Designing a minibinder against a Corynebacterium thioesterase domain

The target is a thioesterase domain-containing protein from Corynebacterium. The site covers a stretch of strands, the loop joining two of them, and the end of a helix near the C-terminus.

Target sequence: MHTYSHRVRYHEVDGQGYLFNARYLEIADVAFTELARALGLEITPTDENDFDPSVVTAALEYRSPARFDDVLDVDVTVTHVGRSSFSVVLTVTTGERHVNTIKLTYVNVDAPNARSRPLSPTAAAALRDILDT

Starting binder, 92 residues: GPGTVVILAASGGFSPLELTAELVEDLLATLPDVQREIERLARKIADGGVSPEDRERYEREYRQYASAYVNSLEMLPEAKENYERAAAEAAQ

Predicted starting complex, target first:
């Protein structure tokens, strides 16, 4: 389990002072990127890269609103590892209050060839090692 | 009820139809591969010559593959539904 924290900023809230619903996906993407970094999986291509996850589906369950200056803690859990796909569940809380639950399912892509690519043995092992945490 | 499903297209030209199709294919392809590994590990665990350390490792791997099998089966209906929705939208 890996935790990322985000403080809600003035520009991220709507006229009612609530975090815009679309911002949760941006926060989830950053939280996943931090997990990938912690696992040693480079997702930014500076050379040829065999880990290029593309979101297939995102499911968000809005439990309560987040407001300006709330500190959101995002716990990321790997829940599925396939040949070319994997899923994470992101649990967003502020203090003890549950704000959102987000499930992201990814496919590792070979963008130049417009098709999926199997996870490397290293990437698959890294993701599987934290399935039970 | 609660929960919203959002299908996202990746940058670089992948459509929701392509991505959902790839996921369904991946889940279907995983089942026989994982089944083969489960059977291989079961035979290794049953082998009387296996050290305690190797037995523990094989049992851990067995549980991981068993979980992967169950997860793929549980995800498959929703993955197919998402593909069908993407296909219907593309036909419009």
């Amino acid at each position: 389990m890996h935790t990322y924290s985000h403080r809600v900023r003035y520009h991220e809230v709507d006229g009612q002072g609530y975090l815009f619903n679309a911002r949760y996906l941006e926060i989830a993407d950053v939280a996943f990127t931090e997990l990938a970094r912690a696992l040693g999986l480079e997702i930014t291509p500076t050379d040829e890269n065999d880990f290029d996850p593309s979101v297939v589906t995102a499911a968000l369950e809005y439990r309560s609103p987040a407001r300006f200056d709330d500190v959101l803690d995002v716990d990321v859990t790997v829940t599925h590892v396939g040949r070319s796909s994997f899923s994470v569940v992101l649990t967003v809380t502020t203090g003890e209050r549950h704000v959102n639950t987000i499930k992201l399912t990814y496919v590792n892509v070979d963008a130049p060839n417009a098709r999926s690519r199997p996870l490397s043995p290293t990437a698959a092992a890294a993701l599987r090692d934290i399935l039970d945490t | 009820g609660p929960g919203t499903v959002v299908i996202l297209a990746a940058s670089g030209g992948f459509s929701p139809l392509e991505l959902t199709a790839e996921l369904v294919e991946d889940l279907l392809a995983t089942l026989p591969d994982v089944q083969r590994e489960i059977e291989r590990l079961a035979r290794k665990i049953a082998d009387g010559g296996v050290s305690p350390e190797d037995r523990e490792r094989y049992e851990r791997e067995y549980r991981q593959y068993a979980s992967a099998y169950v997860n793929s089966l549980e995800m498959l209906p929703e993955a197919k539904e998402n593909y069908e929705r993407a296909a219907a939208e593309a036909a419009q």

All structures and outcomes here are computed predictions that no experiment has verified. Each trial makes one swap in the template, the best design so far, and is compared with it.

1. How would you describe the impact on binding of swapping A to Q at position 29? Negligible, most likely. In the binder's first helix, A29 only grazes the target's R83, and Q29 does the same. The longer, polar side chain finds no new partner, and the template keeps A29.

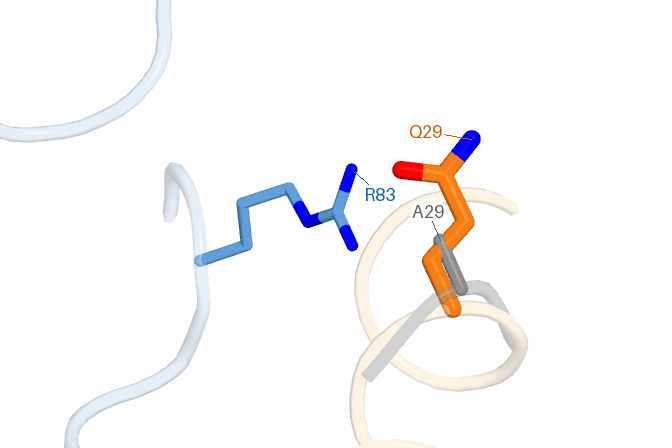
A to Q at position 29 beside the target's R83, with the old side chain gray, the new one orange and target residues blue. Dashes in these pictures mark polar contacts in a single prediction; the text follows the consensus of the predictions, so the two can differ.

2. What does A to F at position 68 do to binding? It is predicted to weaken it. A68, in the binder's second helix, brushes the target's V81, whereas F68 rests against H80, V81 and G82. The binder's D26 also gains contact with the target's S85. More contact need not mean a better fit, and the ring may be too bulky here. The swap is dropped.

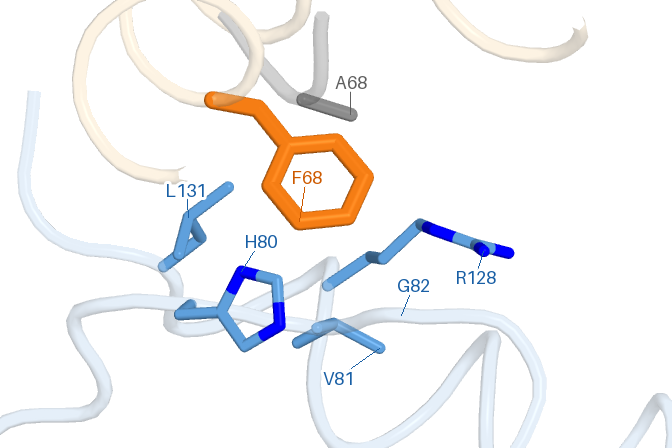
A to F at position 68, with the target's H80, V81, G82, R128 and L131.

3. Weaker or stronger: the binder with D to W at position 26? Much weaker, by prediction. From the first helix, D26 lies against the target's R83 and S84 and hydrogen-bonds to the backbone and side chains of S84 and S85. With W26, the binder has no reliable pose. A large ring probably cannot replace a compact carboxylate among these polar groups, so D26 stays.

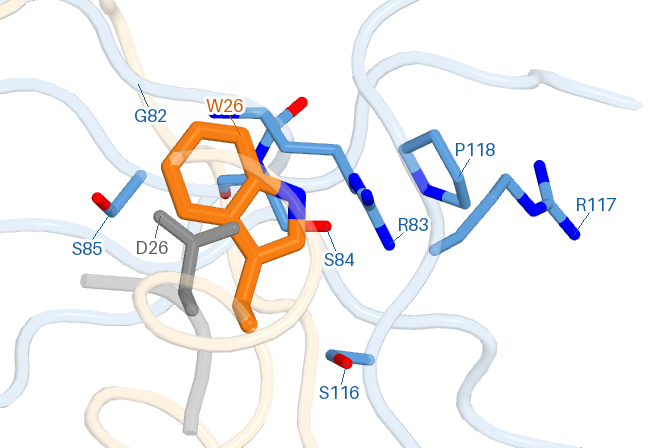
D to W at position 26, overlaid on the template's pose, with the target's G82 to S85 and S116 to P118.

4. True or false: A to T at position 10 would cost the binder some of its binding. True, and the predicted loss is large. A10 sits in a binder loop without lasting target contact, yet T10 leaves the binder's placement uncertain. The contacts do not explain this, though a branched side chain might disturb the loop's shape. A10 stays.

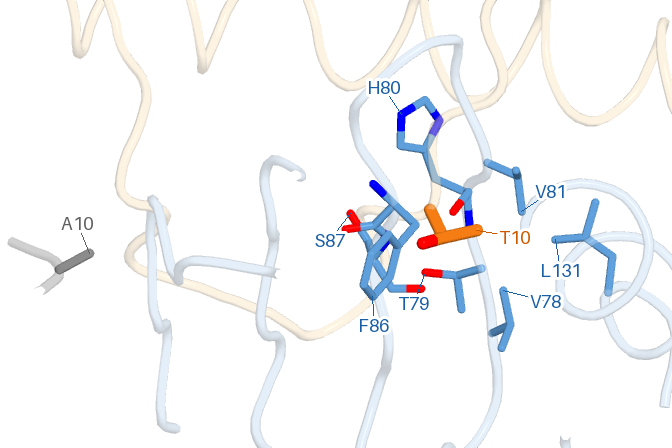
A to T at position 10, overlaid on the template's pose, with the target's V78 to V81, F86, S87 and L131.

5. Will P to K at position 2 let the binder engage the target more strongly? Yes, the prediction is stronger binding. P2, in the binder's opening loop, has no consistent partner, while K2 just reaches the target's E61. The opposite charges may help, as may a freer backbone, but so faint a contact leaves the cause unsettled. K2 joins the template.

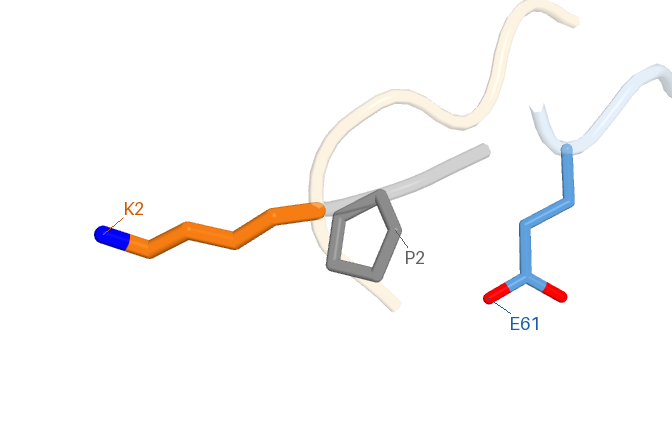
P to K at position 2, with the target's E61.

6. How would you describe the impact of N to S at position 71? Positive, most likely. In the current template, N71 of the second helix hydrogen-bonds to the target's H80. S71 keeps that bond and also nestles against H80, suggesting that a shorter polar group fits better. The gain comes despite the loss of a backbone hydrogen bond between the binder's G3 and the target's Y62. S71 is carried forward.

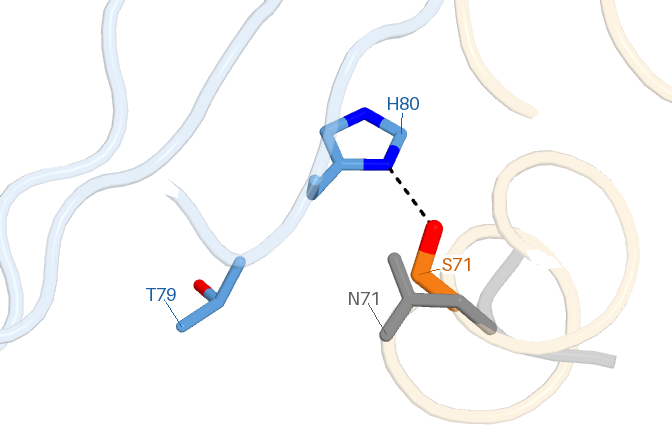
N to S at position 71, with the target's T79 and H80.

7. What does S to Q at position 72 do to binding? It is expected to weaken it sharply. S72, in the second helix, makes only glancing contact with the target's H80, and the Q72 variant has no dependable pose. Lack of room for a longer side chain is one possible reason. S72 remains.

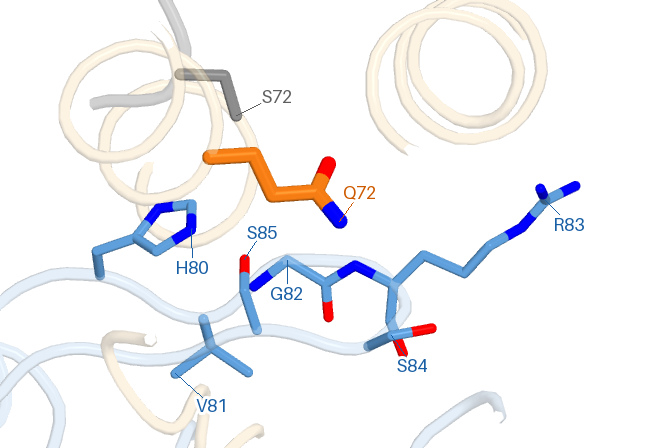
S to Q at position 72, overlaid on the template's pose, with the target's H80 to S85.

8. Weaker or stronger: the binder with T to S at position 30? Far weaker, as modelled. T30, in the first helix, sits against the target's G82 and hydrogen-bonds to the backbone of R83. Serine keeps the hydroxyl, yet no convincing pose emerges. Threonine's methyl group may supply packing and hold that hydroxyl in position. The template keeps T30.

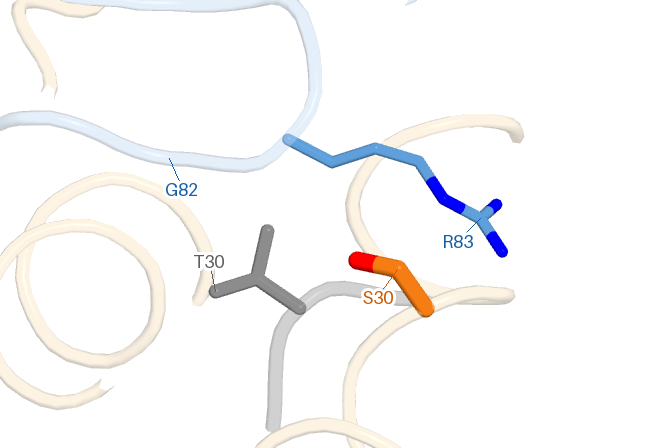
T to S at position 30, overlaid on the template's pose, with the target's G82 and R83.

9. True or false: E to F at position 22 would cost the binder some of its binding. False; it is predicted to gain binding. E22, in the first helix, touches the target's S116 and hydrogen-bonds to its side chain and backbone. F22 gives up those bonds but spreads across V107, V109, R115 and S116. Covering the nonpolar valines seems to be worth more than the lost bonds. F22 enters the template.

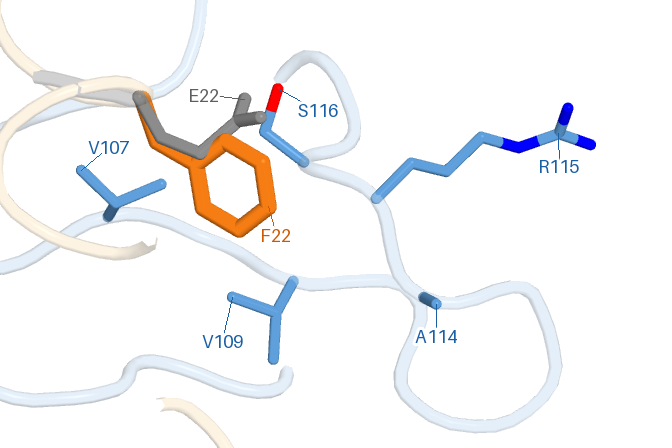
E to F at position 22, with the target's V107, V109, A114, R115 and S116.

10. Will S to A at position 67 let the binder engage the target more strongly? No, about as strongly, by prediction. Either residue at this second-helix position only skims the target's L131, so the hydroxyl appears to add little. The template is unchanged.

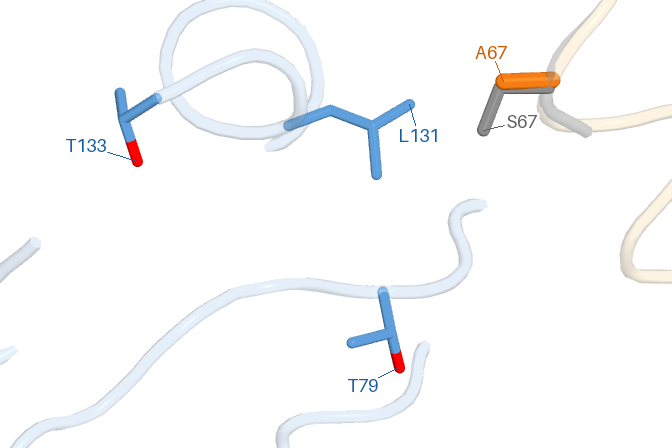
S to A at position 67, with the target's T79, L131 and T133.

11. How would you describe the impact of A to R at position 29? Probably negligible. In this template, A29 rests against the target's R83, and R29 brings its own positive charge close to that residue. Any repulsion seems tolerable, perhaps because flexible side chains can turn toward water. As with glutamine, extra length brings no benefit, and A29 stays.

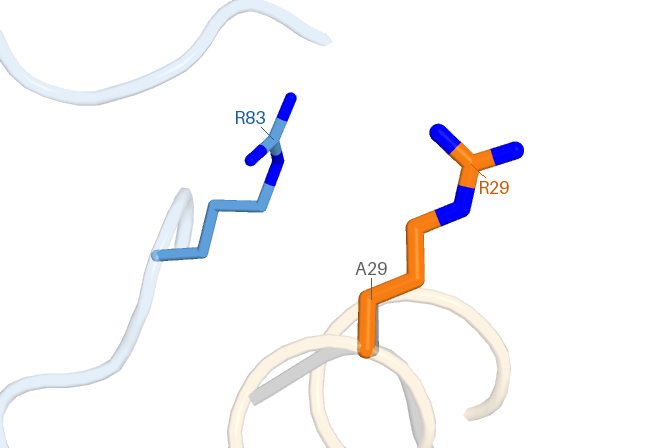
A to R at position 29, with the target's R83.

12. What does A to S at position 68 do to binding? It strengthens the predicted binding. A68 lightly touches the target's H80 and V81, whereas S68 hydrogen-bonds to the V81 backbone. A hydroxyl apparently adds a useful bond without the bulk of phenylalanine. The binder's R36 also comes near the like-charged R83 of the target, which does not prevent the gain. S68 is adopted.

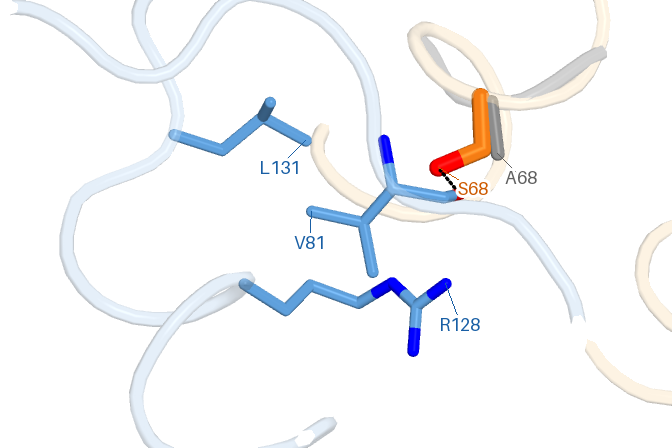
A to S at position 68, with the target's V81, R128 and L131.

13. Weaker or stronger: the binder with R to K at position 63? Neither, most likely. Both side chains are positive, and both barely reach the target's T133 from the second helix, so little changes at the interface. R63 is kept.

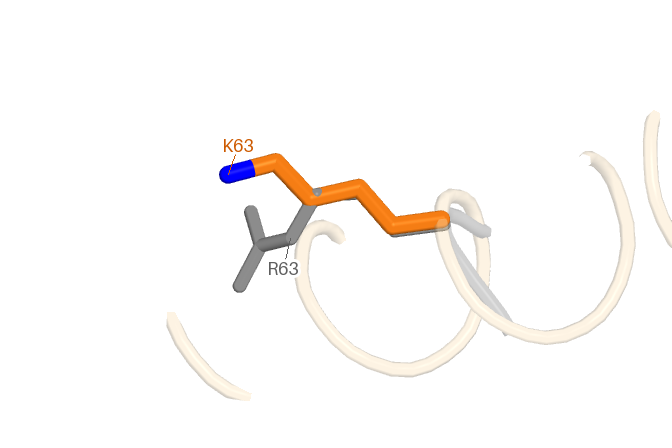
R to K at position 63, with no target residue near enough to be drawn.

14. True or false: S to P at position 68 would cost the binder some of its binding. True, a great deal of predicted binding is lost. S68's hydrogen bond to the target's V81 backbone disappears, and P68 only brushes H80 and V81. In the binder's first helix, A29 and T30 lose their packing with the target's R83 and G82, respectively, and R36 moves away from R83. Proline tends to distort helices, which could explain these wider changes. S68 stays.

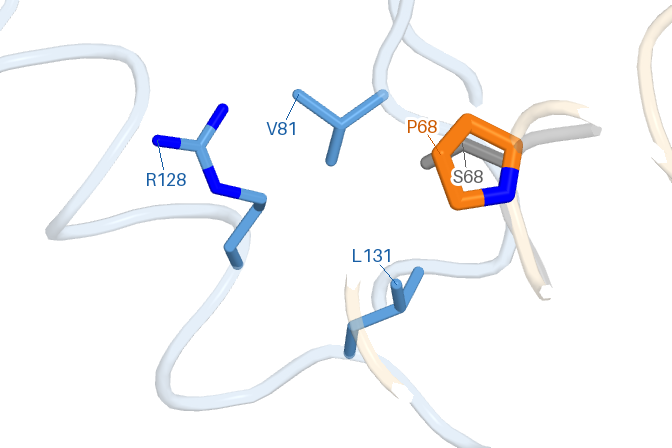
S to P at position 68, with the target's V81, R128 and L131.

15. Will F to S at position 22 let the binder engage the target more strongly? No, it is expected to bind less strongly. F22 covers the target's V107, V109, R115 and S116, but S22 scarcely reaches V107 and S116. Elsewhere, the binder's S11 trades its hydrogen bond to the target's V55 backbone for one to S54, and R36 leaves R83. Lost nonpolar coverage is the likely cause, and F22 remains.

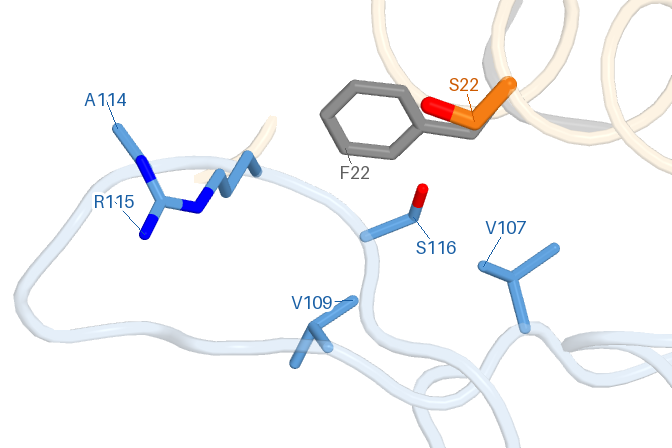
F to S at position 22, with the target's V107, V109, A114, R115 and S116.

16. How would you describe the impact of F to M at position 22? Negligible, in all likelihood. M22 loses F22's packing with the target's V109 but still lies against V107, R115 and S116. Together with the glutamate and serine results, this suggests that nonpolar bulk matters more than an aromatic ring. The template keeps F22.

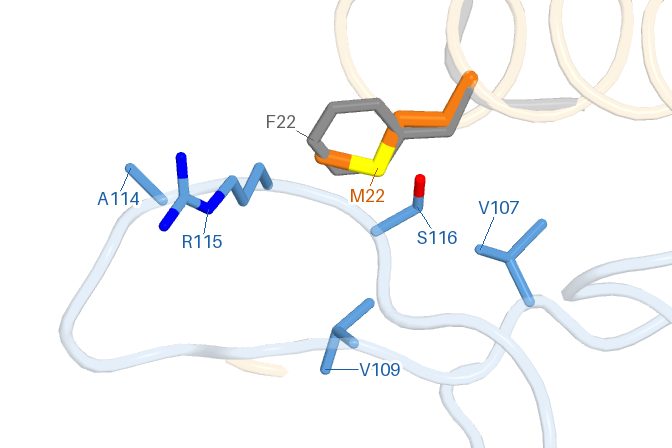
F to M at position 22, with the target's V107, V109, A114, R115 and S116.

The best design carries P to K at position 2, E to F at position 22, A to S at position 68 and N to S at position 71. It is predicted to bind far better than the starting binder, with a confidently modelled interface.

Final sequence: GKGTVVILAASGGFSPLELTAFLVEDLLATLPDVQREIERLARKIADGGVSPEDRERYEREYRQYASSYVSSLEMLPEAKENYERAAAEAAQ

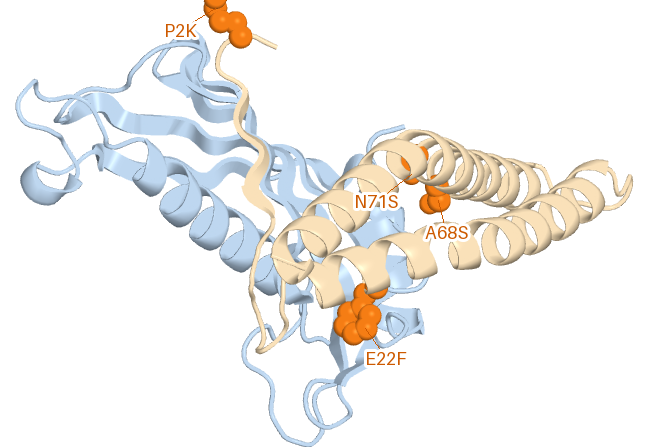
The whole final complex, with the target pale blue, the binder pale orange and side chains that differ from the start as orange spheres.

The predictions favor a binder that combines backbone pairing, nonpolar cover and compact polar contacts. In the final model, the binder's G3, V5, I7 and A9 pair with the target's backbone at Y62, L60, A58 and V56, while Q64 and Y65 lean on the target's R128, though no trial swaps these residues. The binder's F14, L19, F22 and L23 cover the patch around the target's V56, V107 and V109, where position 22 does best with a large nonpolar side chain such as F or M.

Along the target's H80 to S85, the predictions favor small polar binder residues: D26 for S84 and S85, T30 for G82 and the R83 backbone, S68 for the V81 backbone and S71 for H80. The binder's D33 adds a salt bridge to R83. At binder position 2, near the target's E61, K is preferred to P, while positions 29, 63 and 67 tolerate the swaps tried. The changes to avoid are added bulk at 26, 68 or 72, proline at 68, serine at 22 or 30, and threonine at 10.